# Side-chain chemistry at a nanobody interface with membrane-associated initiation of head vertex

The site on the target, membrane-associated initiation of head vertex, posed a problem of mixed chemistry. Its strands placed aromatic and aliphatic side chains alongside charged ones, with more polar groups on neighbouring helices. A binder had to cover the nonpolar surface without stranding the charges, which are costly to remove from water.

Target sequence: MKITTEQALIDKGREILESHLEDIQRTPGYLGWRIQEAVDFLPRKNKEIEVRSLFLLVKVDGDAIYKDVASHIEQIEEKAYKEFADLVVEHNIEGKVNIFILMDFEES

Starting nanobody: QVQLQESGGGLVQPGGSLRLSCAASGTISIFSAMGWYRQAPGKERELVASIVKRSNIDYAESVEGRFTISRDNVKNTLYLQMNSLKPEDTAMYYCRDRITKSWGQGTQVTVSS

Co-folded model of the target and the binder:
């Protein structure tokens, strides 16, 4: 029961992130995207709480202006976070699932 | 690739304080998802604190209220302020870049009674 709830939320988080890809592709200096998962366990008394994170990494030209890229990404992330947060409240899941959109400037 | 180097560990009395630092090299944008982990003798490495961007912060329950994770993006440095230290905080402390999954070499913290 509990396991399927966490995975379902991860799947929904991925859907939410992917629903914004059209806007992501308009990022100044856009070169590509990928999603990367991370799993950590937060120690609690006599147990661990699983923390799963989805990172949408937006690869951007190293010469792009940081402020323009950041402004664009922040607007999209705010929308995605709100959609995800509303979903989390509705489902009363255990553990923590997070989504983030991060900038990955190409090294030059 | 990100290269990570911890410092600031040492021997301290119970109730004392230490500030750990993690210097990072590499692109600043990758450095936005970091964590501190620790490994005590005979135990598995465990998450102590994590930070994404400026403000998405999680703490292990055993350190909540006593430890503070923070980041200086100008210096490309991650910090762990450790207050009210207890013997059970004795461990090797590691910083980690959660995106590249890179680890530092660790810094020893010993809290002796």
């Amino acid at each position: 029961m509990k396991i399927t709830t966490e995975q379902a939320l991860i799947d929904k988080g991925r859907e939410i992130l992917e629903s914004h890809l059209e806007d992501i592709q308009r990022t100044p200096g856009y070169l590509g995207w990928r999603i990367q998962e991370a799993v950590d366990f937060l120690p609690r008394k006599n147990k661990e709480i699983e923390v799963r994170s989805l990172f949408l990494l937006v690869k951007v030209d190293g010469d792009a202006i940081y402020k323009d890229v950041a402004s664009h990404i922040e607007q999209i992330e705010e929308k995605a976070y709100k959609e995800f947060a509303d979903l989390v409240v509705e489902h009363n899941i255990e553990g923590k699932v997070n989504i983030f959109i991060l900038m990955d400037f190409e090294e030059s | 690739q990100v290269q990570l180097q911890e410092s600031g560990g040492g021997l301290v009395q119970p109730g004392g304080s230490l500030r750990l630092s993690c210097a990072a090299s590499g692109t600043i944008s990758i450095f936005s998802a970091m964590g501190w982990y620790r490994q005590a003798p005979g135990k598995e490495r465990e998450l102590v604190a994590s930070i994404v961007k400026r403000s998405n912060i999680d703490y292990a329950e055993s350190v909540e209220g006593r430890f503070t994770i923070s980041r200086d993006n100008v210096k490309n440095t991650l910090y762990l302020q450790m207050n009210s230290l207890k013997p059970e905080d004795t461990a090797m402390y590691y910083c980690r870049d959660r995106i590249t999954k890179s680890w530092g070499q660790g810094t020893q913290v010993t809290v002796s009674s």

All structures and binding outcomes were predictions drawn from modelled interfaces, and none was measured. Residues are numbered sequentially along each chain, without an antibody numbering scheme. Each variant was made from, and compared with, the best design so far, called the working design. Residues belong to the nanobody unless assigned to the target.

## 1. Ser32Ile, Val52Leu and Lys53Arg

Ser32 in CDR1 lay against target Leu102, and Val52 in CDR2 against target Phe55 and Phe100. Lys53 touched target Leu102, formed a salt bridge with target Glu77 and hydrogen-bonded to the backbone of target Ile101. With all three enlarged, the variant ranked far worse. It could not be placed reliably on the target; crowding was a possible cause, since the positive charge was retained.

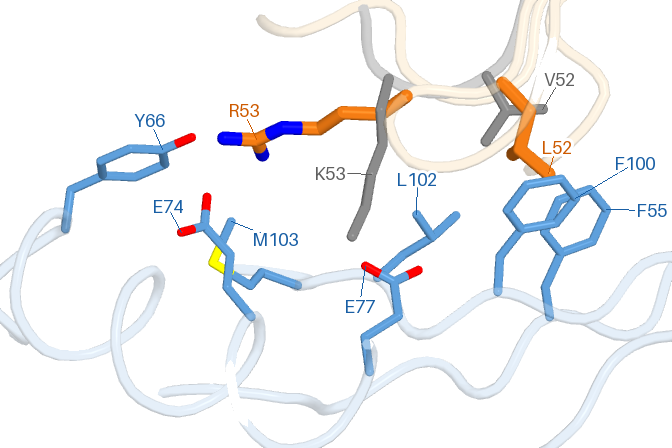
Lys53Arg and Val52Leu laid onto the earlier pose near target Phe55, Glu77 and Phe100, with old side chains gray, new ones orange and target residues blue. Only one of the repeated predictions is pictured each time, with dashes for its possible hydrogen bonds; the text goes by what most predictions agree on, which may be fewer bonds.

## 2. Phe31Ser, Asp58Asn and Arg98Leu

Phe31 had no stable contact. Asp58 touched target Leu42 and paired with target Lys96, while Arg98 in CDR3 paired with target Asp40. Predicted binding was greatly reduced, and no dependable pose emerged. Two charges had been removed at once, so neither could be singled out.

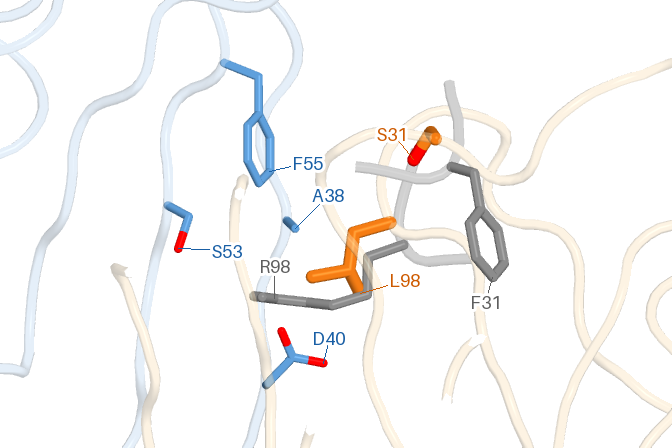
Arg98Leu and Phe31Ser, with target Ala38, Asp40 and Phe55.

## 3. Ser32Ala and Ile99Phe

Ser32 bordered target Leu102. Ile99 rested on target Phe55, Leu57 and Leu102, and its backbone hydrogen-bonded to target Gln36. This variant ranked worse, with an uncertain pose. A rigid ring may have fitted the patch less well than isoleucine, although the lost serine hydroxyl could also have mattered.

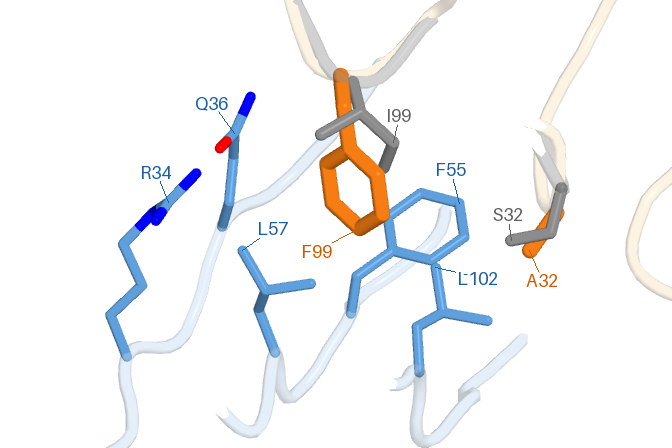
Ile99Phe and Ser32Ala, with target Gln36, Phe55, Leu57 and Leu102.

## 4. Ser29Arg, Ala33Asn and Tyr59Ile

Ser29 hydrogen-bonded to the backbone of target Met103, Ala33 touched target Phe55, and the Tyr59 backbone bonded to target Arg44. By the model, the variant was far less likely to bind. No reliable complex was available to explain this, though a polar amide plausibly suited the phenyl ring less than a methyl group did.

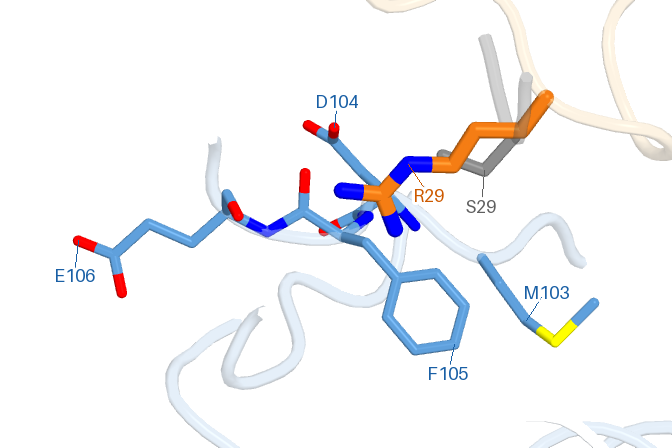
Ser29Arg laid onto the earlier pose, near target Met103, Asp104 and Phe105.

## 5. Ser29Arg, Ile30Val and Val52Tyr

Ser29 again gave up the hydroxyl near the backbone of target Met103. Ile30 had no lasting contact, whereas Val52 met target Phe55 and Phe100. The predicted effect was strongly negative, and the pose was unresolved. Either arginine or tyrosine may have been too large for its place.

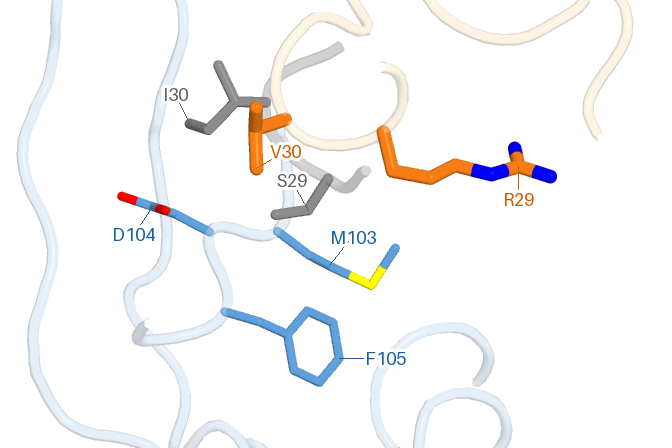
Ser29Arg and Ile30Val laid onto the earlier pose, near target Met103, Asp104 and Phe105.

## 6. Ala33Leu and Tyr59Ala

These substitutions enlarged the side chain facing target Phe55 and shortened the residue whose backbone bonded to target Arg44. Together they were expected to reduce affinity sharply, and no trustworthy pose resulted. Position 33 may have lacked room, or the Tyr59 ring may have supported the nanobody's own structure.

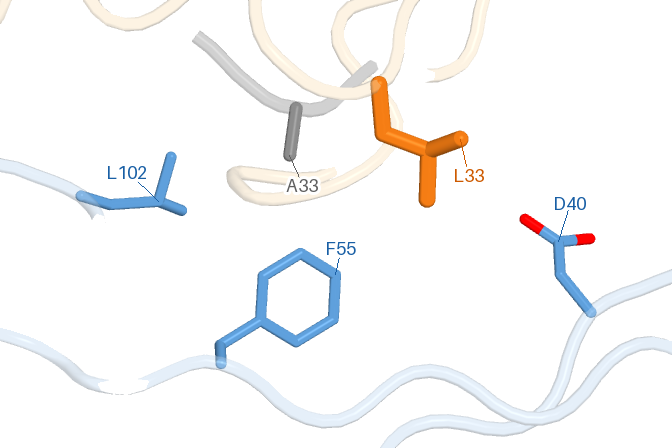
Ala33Leu, with target Asp40, Phe55 and Leu102.

## 7. Ile30Glu and Phe31Asn

Neither of these hydrophobic CDR1 residues engaged the target consistently. Their polar replacements ranked better, and the variant became the working design. Glu30 and Asn31 both hydrogen-bonded to target Tyr66, Asn31 lay against target Met103, and framework Glu61 gained contact with target Lys45. Hydrogen-bonding groups apparently suited this edge of the site, although their separate contributions were unknown.

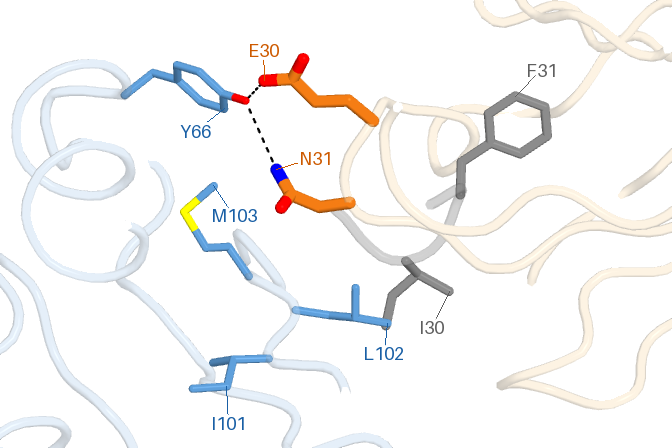
Phe31Asn and Ile30Glu, with the old binder laid onto the new pose near target Tyr66, Leu102 and Met103.

## 8. Tyr59Trp and Arg98His

Tyr59 met target Arg44 through its backbone, and Arg98 formed a salt bridge with target Asp40. Predicted binding fell steeply, without a credible pose. Histidine is shorter than arginine and mostly neutral, but the bulky tryptophan could equally have disturbed the backbone around position 59.

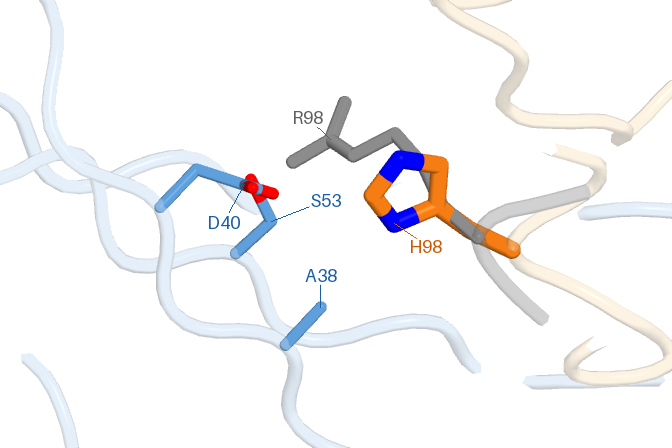
Arg98His laid onto the earlier pose, near target Ala38, Asp40 and Ser53.

## 9. Ser32Gln and Asp58Tyr

Ser32 no longer had a stable contact in the working design, while Asp58 still touched target Leu42 and paired with target Lys96. The variant ranked far worse and could not be positioned with confidence. Tyrosine could not supply the salt bridge, which offered one possible explanation.

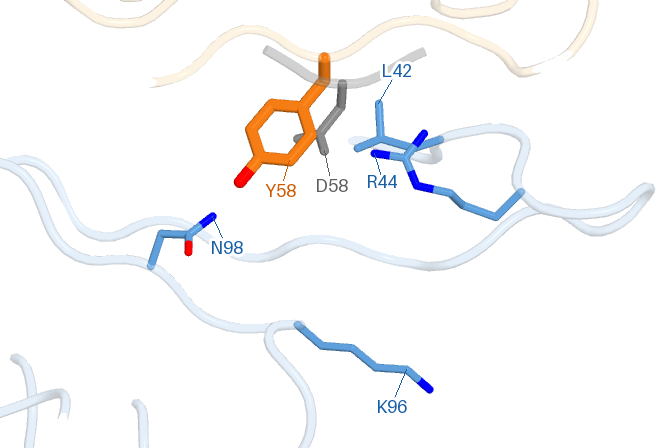
Asp58Tyr, with target Leu42, Arg44, Lys96 and Asn98.

## 10. Val52Ile, Asn56Phe and Lys101Glu

Val52 contacted target Phe55 and Phe100, Asn56 contacted target Phe100, and Lys101 only grazed target Gln36. The combination was expected to enhance affinity and became the working design. Ile52 kept both aromatic partners, Phe56 covered target Asn98 and Phe100, and Glu101 remained marginal. Arg96 also gained a salt bridge with target Asp40.

Fuller coverage of the aromatic patch probably helped, though no substitution was isolated. Isoleucine retains valine's branching next to the backbone, unlike the leucine and tyrosine tried earlier.

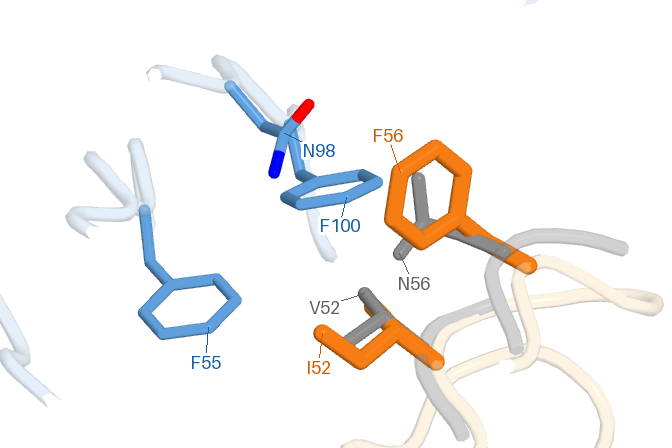
Val52Ile and Asn56Phe, with target Phe55, Asn98 and Phe100.

## 11. Asn31Lys, Phe56Val and Asp58Met

Asn31 now lay against target Met103 and hydrogen-bonded to its backbone. Phe56 covered target Asn98 and Phe100, and Asp58 engaged target Leu42 and Lys96. The predicted effect was strongly negative. Lys31 and Met58 found no stable partners, and Val56 only brushed target Phe100. The decline probably reflected some combination of lost hydrogen bonding, packing and charge pairing.

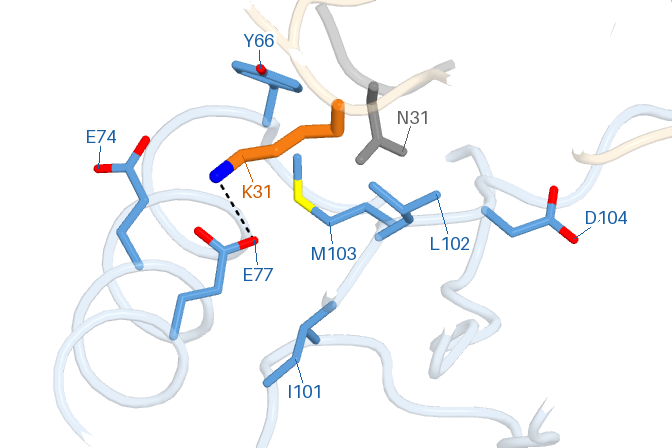
Asn31Lys, with target Tyr66, Leu102 and Met103.

## 12. Lys53Ile, Phe56Met and Ile99Gln

Lys53 bonded to target Glu77 and the backbone of target Ile101 while lying along target Phe100 and Leu102. Phe56 covered target Asn98 and Phe100, and Ile99 sat on target Phe55, Leu57 and Leu102. The model judged this variant much less likely to bind and gave no reliable pose. Placing a nonpolar group at a charged site and a polar group at a nonpolar one may have created two mismatches.

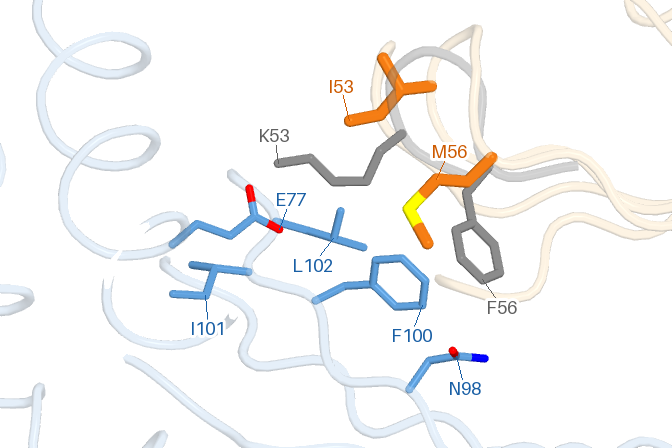
Lys53Ile and Phe56Met laid onto the earlier pose, near target Glu77, Phe100 and Leu102.

## 13. Ser55Gly

Ser55 in CDR2 had no consistent contact with the target. Replacing it alone made the design rank far worse. Gly55 had no stable contact either, so the contacts did not explain the result. Glycine's flexibility may have loosened the loop presenting Lys53 and Phe56.

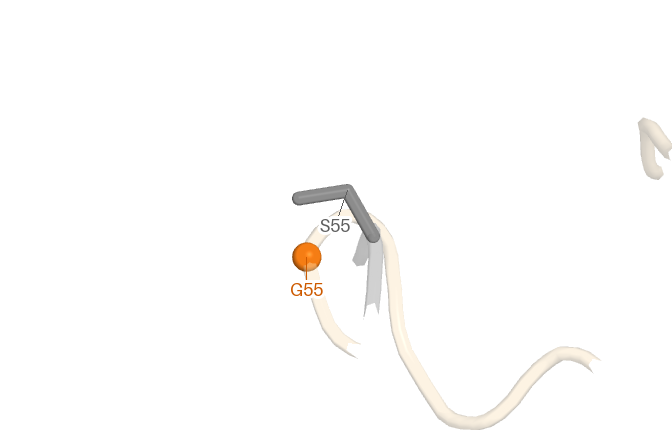
Ser55Gly, with no target residue near enough to be drawn.

## 14. Arg98Ile

Arg98 lay against target Asp40 and formed a salt bridge with it, while its backbone bonded to target Gln36. Predicted binding improved, and this single substitution was carried into the working design. Ile98 rested on target Phe55, and Arg54 gained a salt bridge with target Glu74.

Arg96 had paired with target Asp40 since variant 10, which may have freed position 98 for nonpolar packing. The earlier leucine and histidine variants lacked that pairing in their parent designs and carried other substitutions, so they were not equivalent tests.

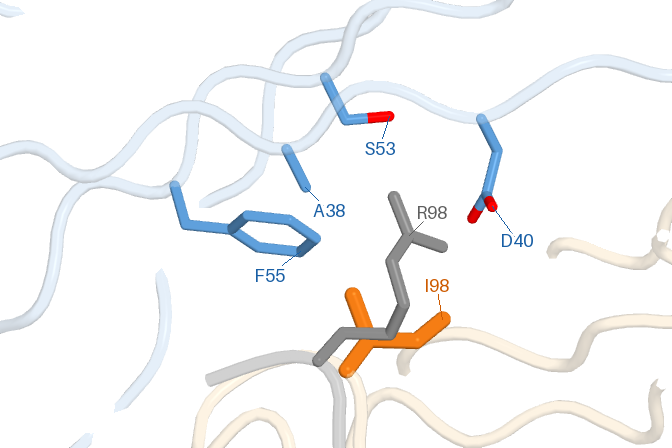
Arg98Ile, with target Ala38, Asp40 and Phe55.

## 15. Lys53Gly and Thr100Ser

Lys53 engaged target Glu77, Phe100, Ile101 and Leu102, whereas Thr100 had no stable partner. Predicted binding was greatly reduced. Gly53 scarcely reached target Leu102, and Ser100 remained unengaged. The pose shifted: Arg54 paired with target Glu77, but Tyr37 and Leu47 lost their packing against target Asp40, and Glu46 left target Pro43. Loss of the lysine was the likelier cause, and the new salt bridge apparently did not compensate.

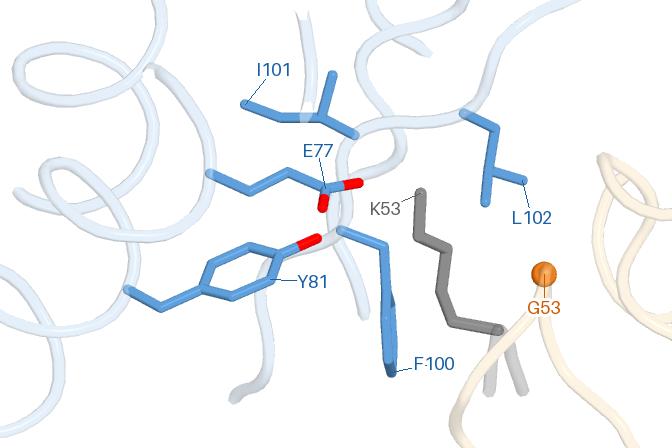
Lys53Gly, with target Glu77, Phe100, Ile101 and Leu102.

## 16. Lys53Gly, Phe56Tyr and Asp58Asn

Lys53 had the same partners as before, Phe56 covered target Asn98 and Phe100, and Asp58 met target Leu42 and Lys96. This variant ranked far worse. Tyr56 touched target Phe100 and hydrogen-bonded to target Glu77, but Gly53 and Asn58 kept only faint contacts. In the shifted pose, Ile52 left target Phe55 and Glu46 approached the like-charged target Glu48. Removing two salt bridges may have unsettled the binder's orientation.

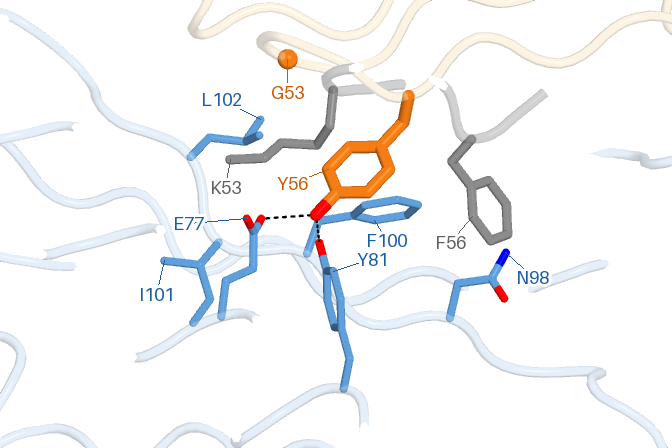
Phe56Tyr and Lys53Gly, with target Glu77, Asn98, Phe100 and Leu102.

## The final design and the preferences of the site

Variant 14 was the best overall, ranking far better than the start with a confidently predicted interface. It carried Ile30Glu, Phe31Asn, Val52Ile, Asn56Phe, Arg98Ile and Lys101Glu.

Final nanobody: QVQLQESGGGLVQPGGSLRLSCAASGTISENSAMGWYRQAPGKERELVASIIKRSFIDYAESVEGRFTISRDNVKNTLYLQMNSLKPEDTAMYYCRDIITESWGQGTQVTVSS

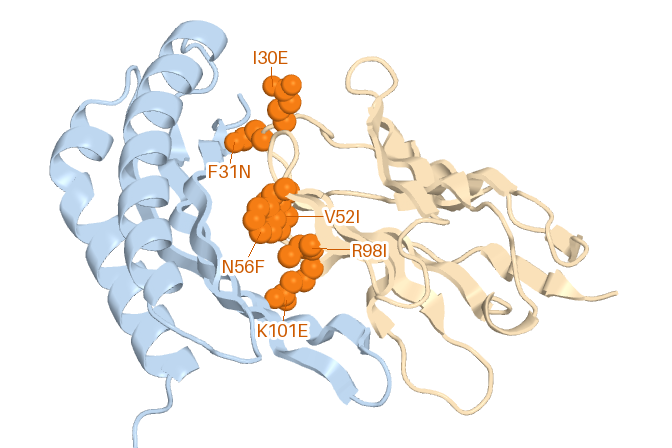
The final complex, with the target pale blue, the binder pale orange and side chains that differ from the start as orange spheres.

The predictions favoured closely fitted nonpolar side chains over target Phe55, Leu57, Phe100 and Leu102: a small Ala33, branched isoleucines at 52, 98 and 99, and an aromatic Phe56. Around this core they favoured complementary charges, with Lys53 facing target Glu77, Arg54 facing target Glu74, Asp58 facing target Lys96 and Arg96 facing target Asp40. Polar residues suited positions 30 and 31, where Asn31 bonded to the backbone of target Met103. Tyr37, Glu46, Leu47 and residues 59 to 61 held the target stretch from Asp40 to Lys45.

The predictions disfavoured glycine at 55, despite the absence of direct contact. They also disfavoured every variant that replaced Ser29, Ser32, Ala33, Lys53, Asp58, Tyr59 or Ile99, although those positions were only ever changed in combination.